# Nanobody contacts on a Rhodoferax phosphate ABC transporter substrate-binding protein

This site asks a binder to handle two kinds of chemistry at once. A helix presents leucine, phenylalanine and tryptophan side chains, while nearby loops offer arginines, threonines and backbone groups that need hydrogen-bond partners once water is displaced. The target is the phosphate ABC transporter substrate-binding protein of Rhodoferax sp., and the binder is a nanobody (VHH).

Target sequence: MTCMSRICIGLLTSLLALGSGHADVFVIASSDAPLQMVDIKDVQSLYMGRRRALKVGGQVQATDLPRNHPLRELFYTQLTGMSVAQVNSYWARLLFSGQSTPPITMADESNMAAYLKRTPSALGYASGPPAPSSGLKVVMVLKSASDATQGNAP

Starting nanobody: QVQLQESGGGLVQAGGSLRLSCAASGSISSLSLIGWYRQAPGKLRELVAAILSFAPDKYADSVKGRFTISRDNAKNTVYLQMNSLKAEDTAVYYCNAKLSYRNRLYDYWGQGTQVTVSS

All structures and binding effects described here are computed predictions, not measurements. Numbering is sequential along each chain and follows no antibody scheme. Each mutant is compared with the parent sequence, meaning the best design so far.

## CDR contacts with the target's helix and loops

The first mutant combines Leu33Ile, Pro56Asp and Asn103Met. In CDR1, Leu33 rests on target Leu95 and Phe96, and in CDR2, Pro56 grazes target Arg67 and Asn88. Asn103 in CDR3 hydrogen-bonds with target Arg52, Gln59, Val60 and Gln61. The calculation disfavors the mutant and cannot place it reliably. Methionine lacks asparagine's hydrogen-bonding amide, but any of the substitutions could be responsible.

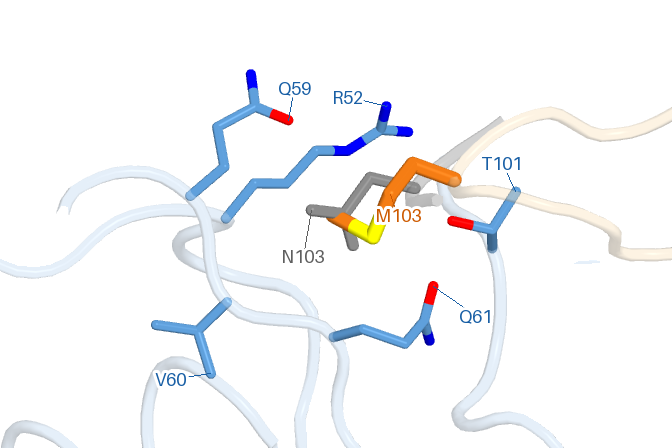
Asn103Met, with the old side chain in gray, the new one in orange, and target Arg52, Gln59, Val60 and Gln61 in blue. In every panel, a dashed line is a polar contact in that particular model; some don't hold up in repeat predictions, and the text doesn't count them.

Arg102Leu and Tyr106Glu both alter CDR3, where Arg102 brushes target Gln61 and Ile104 and Tyr106 has no lasting partner. The modelled interface improves, and this mutant becomes the parent sequence. Leu102 lightly meets target Gln59 and Gln61, Glu106 stays unengaged, and binder Ser32 now sits against target Leu95. Both substitutions make the loop less positive, which may suit a site bearing arginines.

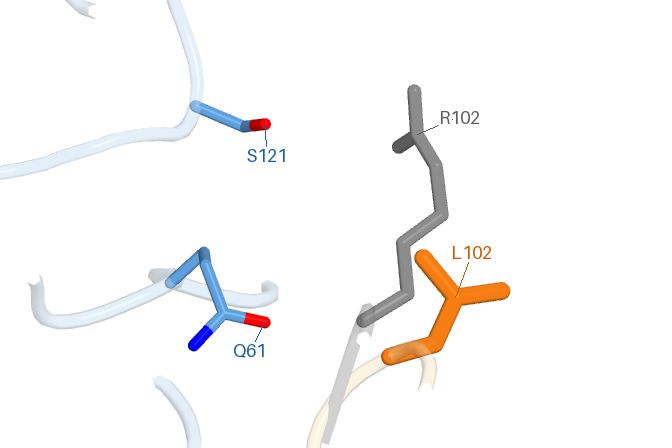
Arg102Leu with target Gln61 and Ser121.

Phe54Leu is paired with Arg104Trp. Phe54 in CDR2 nestles among target Asn88, Trp91, Ala92, Leu95 and Pro102, whereas Arg104 in CDR3 only skims target Thr101. Predicted affinity is much lower, and no dependable binding geometry emerges. Leucine may fill the ring's space poorly, although the bulky tryptophan could also interfere.

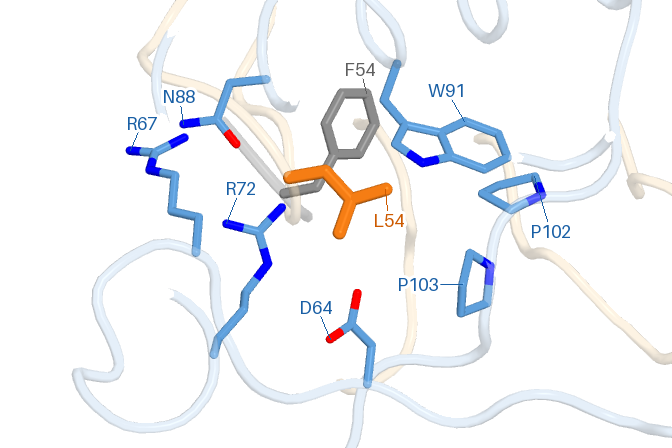
Phe54Leu with target residues including Arg67, Asn88, Trp91 and Pro102.

In CDR2, Leu52Tyr and Pro56Val replace a leucine at the edge of target Leu95 and Phe96 and a proline lying against target Arg67. By the model, this mutant is far less likely to bind, and its position on the target is uncertain. Tyrosine may crowd the helix, or the loop may depend on proline's restricted backbone.

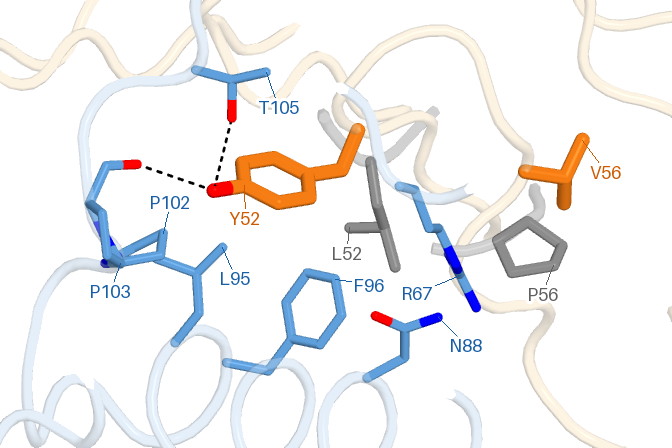
Leu52Tyr and Pro56Val with target residues including Arg67, Asn88, Leu95 and Phe96.

Ser32Gln and Leu33Gly change adjacent CDR1 residues. Ser32 contacts target Leu95 and Pro102, and Leu33 contacts target Leu95 and Phe96. The pair is favored by the calculation and carried forward. Gln32 keeps serine's packing and adds hydrogen bonds to target Thr101 and the backbone of target Pro102. Gly33 loses its contacts, but binder Lys98 gains packing on target Phe96, as does binder Leu105 on target Leu95. Glutamine's reach may help, and glycine may let neighbors settle closer, but their contributions are not separated.

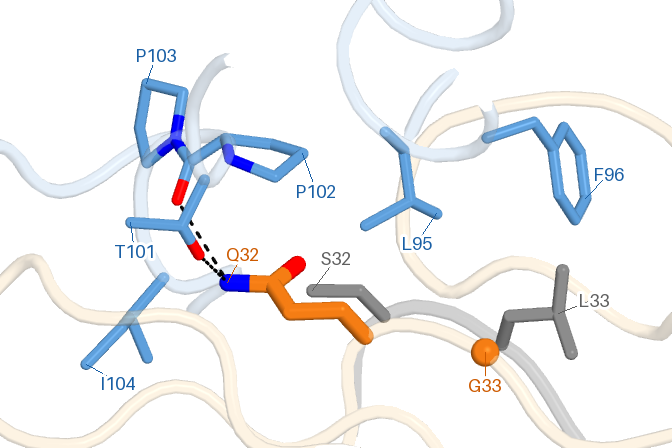
Ser32Gln and Leu33Gly with target residues including Leu95, Phe96, Thr101 and Pro102.

## The middle of CDR3

Tyr101Lys comes with Asn103Leu. Tyr101 has no persistent target contact, while Asn103 leans on target Arg52 and hydrogen-bonds to the backbone of target Arg52 and Val60. The modelled interface deteriorates, so the parent sequence stays. Lys101 finds no partner. Leu103 lies across target Gln59, Val60 and Gln61, with its backbone bonded to Gln61, and binder Ser100 loses its packing against target Thr101. In this setting, the new packing may not repay the lost contacts.

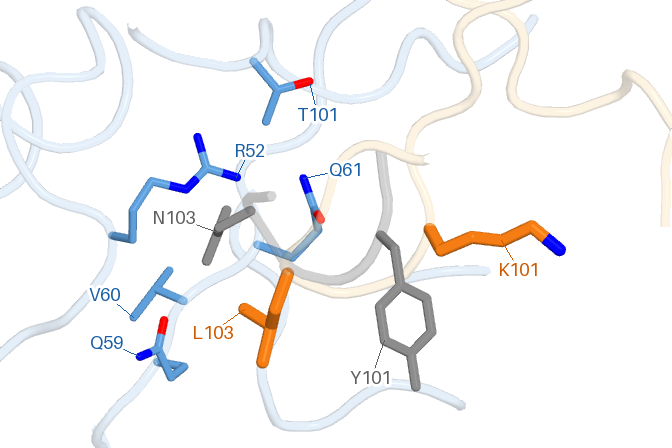
Asn103Leu and Tyr101Lys with target Arg52, Gln59, Val60, Gln61 and Thr101.

The next mutant carries Tyr101Lys, Leu102Asn and Asn103Leu. Tyr101 and Asn103 start as above, and Leu102 makes glancing contact with target Gln59 and Gln61. Predicted affinity is higher, and all three substitutions enter the parent sequence. Neither Lys101 nor Asn102 holds onto the target. Leu103 again covers target Gln59, Val60 and Gln61, but its backbone keeps the parent's hydrogen bond to target Arg52.

Only Asn102 distinguishes this mutant from the previous one, so it accounts for the difference between them. A small polar residue there may favor a loop shape that seats Leu103 better.

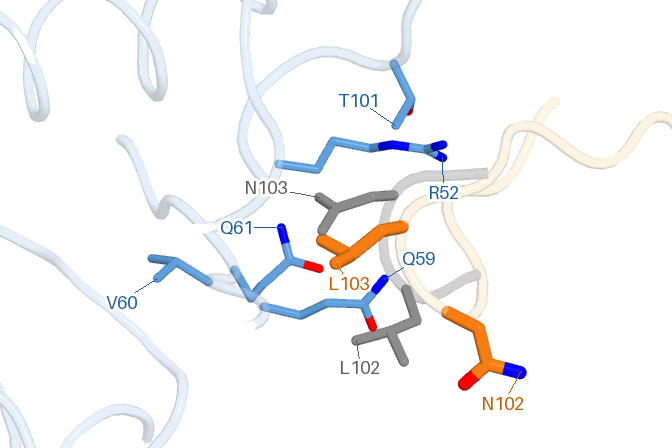
Asn103Leu and Leu102Asn with target Arg52, Gln59, Val60, Gln61 and Thr101.

Pro56Arg, Arg104Tyr and Leu105Phe span CDR2 and CDR3. Pro56 rests on target Arg67, Arg104 sits near the like charge of target Arg52, and Leu105 contacts target Leu95 and Thr101. The calculation strongly disfavors the combination and yields no trustworthy complex. Any relief of repulsion at binder position 104 may be outweighed by a new arginine beside target Arg67, or by a ring too large for the space of Leu105.

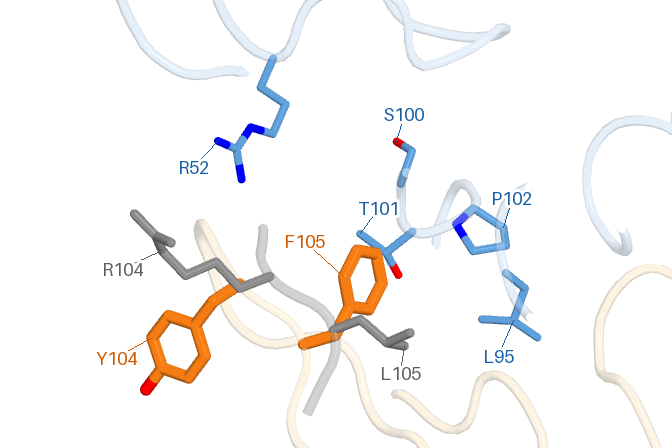
Leu105Phe and Arg104Tyr, laid onto the parent's pose, with target Arg52, Leu95, Ser100, Thr101 and Pro102.

## The flanks of CDR3 and CDR1

Leu99Ile alters a CDR3 residue that makes no regular contact with the target. This mutant is more likely to bind, by the model, and becomes the parent sequence. Ile99 is equally unengaged, so the contacts do not explain the gain. Branching nearer the backbone might steady the loop.

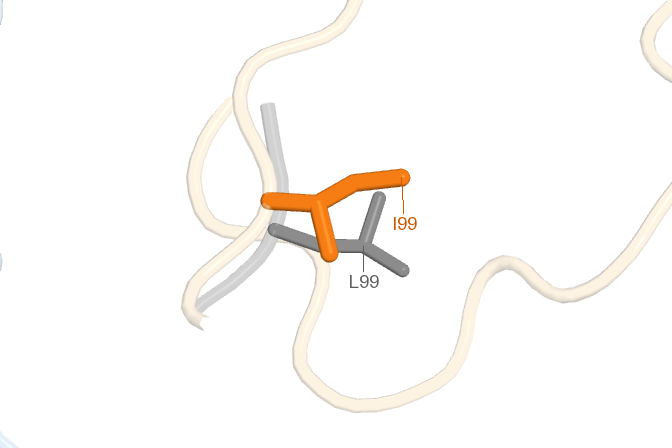
Leu99Ile, with no target residue near enough to draw.

Ser29Asp puts a negative charge at a CDR1 position with no stable target partner. Predicted affinity is essentially unchanged, and the parent sequence keeps serine. Asp29 also remains clear of the target, probably too distant for its charge to matter.

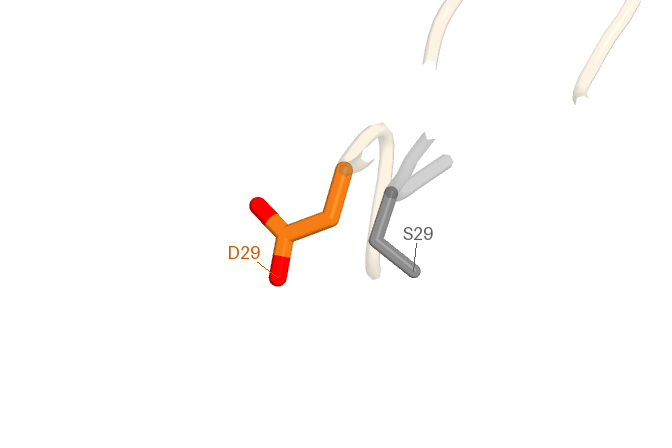
Ser29Asp, with no target residue within drawing range.

Ser100Gln lengthens a CDR3 side chain that both hydrogen-bonds to and fits against target Thr101. The modelled interface deteriorates sharply. Gln100 touches target Thr101 and Ile104 but lacks the hydrogen bond, and binder Ser30 loses its contact with target Ile104. The longer side chain appears to overshoot a partner that serine's hydroxyl reaches well.

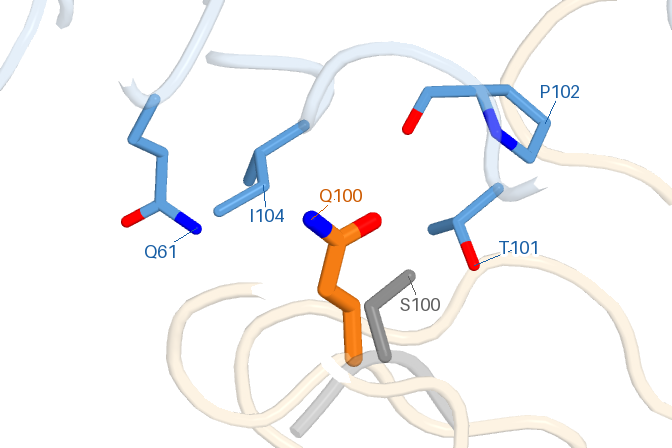
Ser100Gln with target Gln61, Thr101, Pro102 and Ile104.

## CDR2 on the helix and CDR3 on the loops

Phe54Tyr and Pro56Ser change CDR2, where Phe54 is surrounded by target Trp91, Ala92, Leu95 and Pro102, and Pro56 meets target Arg67. The mutant is heavily disfavored by the calculation, with no well-defined docking arrangement. Burying a hydroxyl among nonpolar groups could be costly, as could loosening the backbone by removing proline.

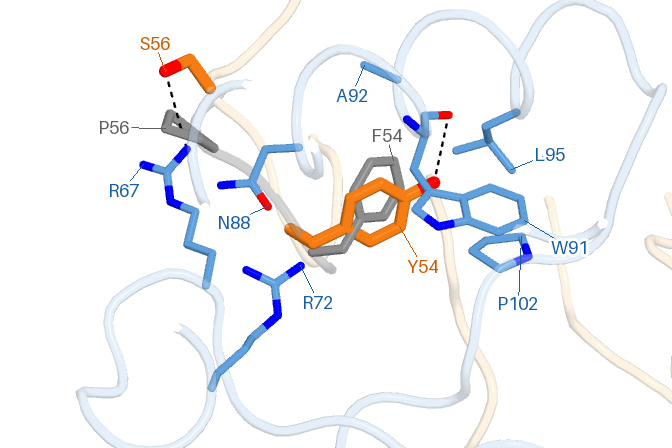
Phe54Tyr and Pro56Ser with target residues including Arg67, Trp91, Ala92, Leu95 and Pro102.

Leu103Val shortens the CDR3 side chain that spans target Gln59, Val60 and Gln61. Predicted affinity is far lower. Val103 retains the backbone hydrogen bond to target Arg52 and contacts target Arg52, Gln59 and Gln61, but no longer Val60. Since both side chains are nonpolar, leucine's reach and shape are the likely difference.

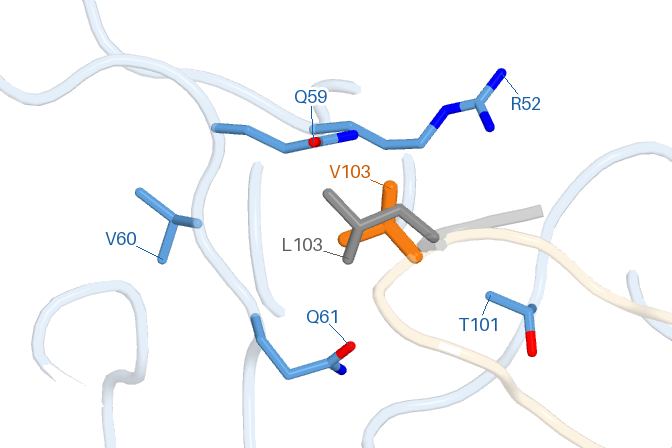
Leu103Val with target Arg52, Gln59, Val60, Gln61 and Thr101.

Phe54Tyr and Leu103Phe together alter the ring beside target Trp91 and Leu95 and the leucine over target Gln59 to Gln61. The model finds binding much less likely and gives no reliable orientation. Both mutants containing Tyr54 fare poorly, which is consistent with an unwelcome hydroxyl, but neither isolates it, and Phe103 may itself be too bulky.

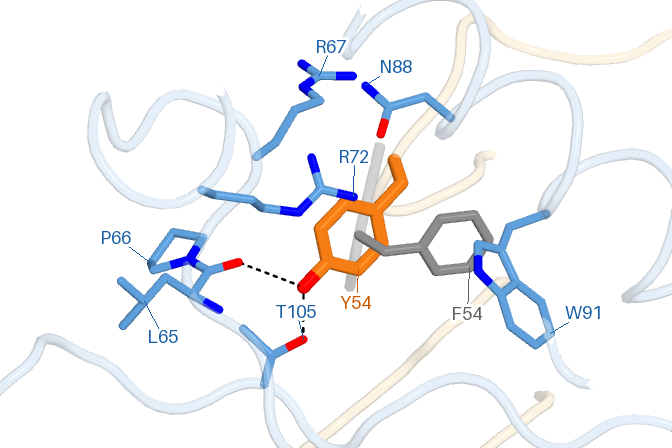
Phe54Tyr with target residues including Arg67, Arg72, Asn88 and Trp91.

Ser100Tyr replaces the CDR3 serine bonded to target Thr101 with an aromatic residue. The calculation disfavors it by a wide margin, leaving the bound arrangement unresolved. Tyrosine has a hydroxyl too, but carries it much farther out. Together with the glutamine result, this suggests that the position needs a short side chain.

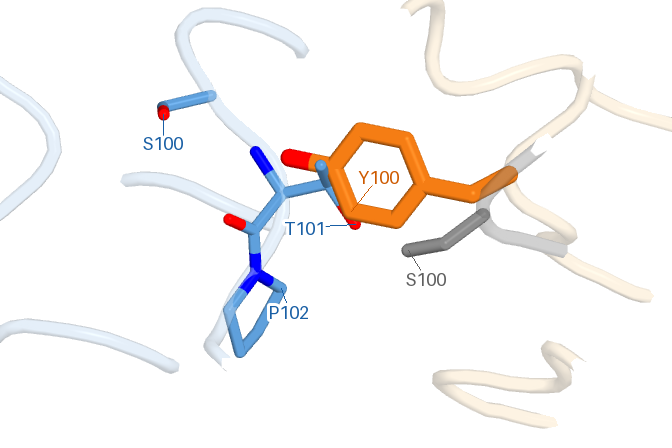
Binder Ser100Tyr, laid onto the parent's pose, with target Ser100, Thr101 and Pro102.

Asn102Arg restores the starting residue at a CDR3 position where asparagine has no sustained target contact. Predicted affinity is much lower, and Asn102 stays. Arg102 just reaches target Gln61, and the backbone of binder Ala55 gains a hydrogen bond to target Arg67. These contacts do not account for the loss. Added positive charge or an altered loop shape might, in keeping with the earlier gain by the mutant that removes this arginine.

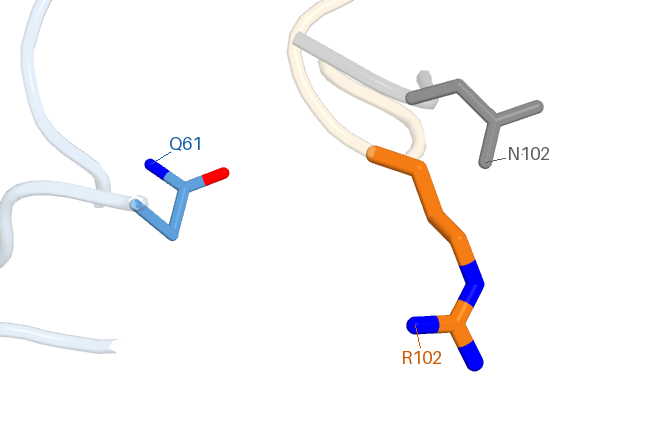
Asn102Arg with target Gln61.

## The whole interface

The best design carries Ser32Gln, Leu33Gly, Leu99Ile, Tyr101Lys, Arg102Asn (by way of leucine), Asn103Leu and Tyr106Glu. The calculation strongly favors it over the starting nanobody and places it on the target with confidence.

Final nanobody: QVQLQESGGGLVQAGGSLRLSCAASGSISSLQGIGWYRQAPGKLRELVAAILSFAPDKYADSVKGRFTISRDNAKNTVYLQMNSLKAEDTAVYYCNAKISKNLRLEDYWGQGTQVTVSS

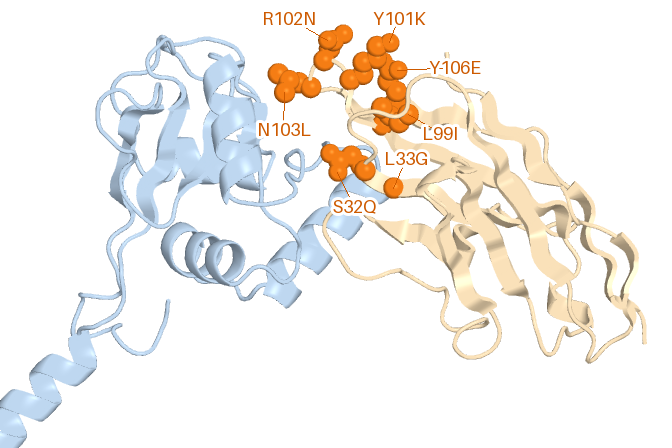
The final complex, with the target in pale blue, the binder in pale orange and side chains that differ from the start as orange spheres.

On the target's helix, the predictions favor close, largely nonpolar packing. Binder Phe54 sits among target Trp91, Ala92, Leu95 and Pro102. Binder Leu47, Ala50, Leu52, Lys58 and Lys98 gather around target Phe96, while Leu105 covers target Leu95 and Pro56 rests on nearby target Arg67. Every mutant altering binder position 52, 54, 56 or 105 is disfavored, although always with other substitutions present.

Along the target's loops, the predictions favor side chains of matched length. Binder Gln32 reaches the backbone of target Pro102, the short Ser100 bonds to target Thr101, and Leu103 spans target Gln59 to Gln61 while its backbone bonds to target Arg52. Binder Ile99 and Asn102 are preferred despite making no steady contact. The clearest things to avoid in the binder, by the model, are a long or bulky residue at 100, arginine at 102 and shortening Leu103 to valine.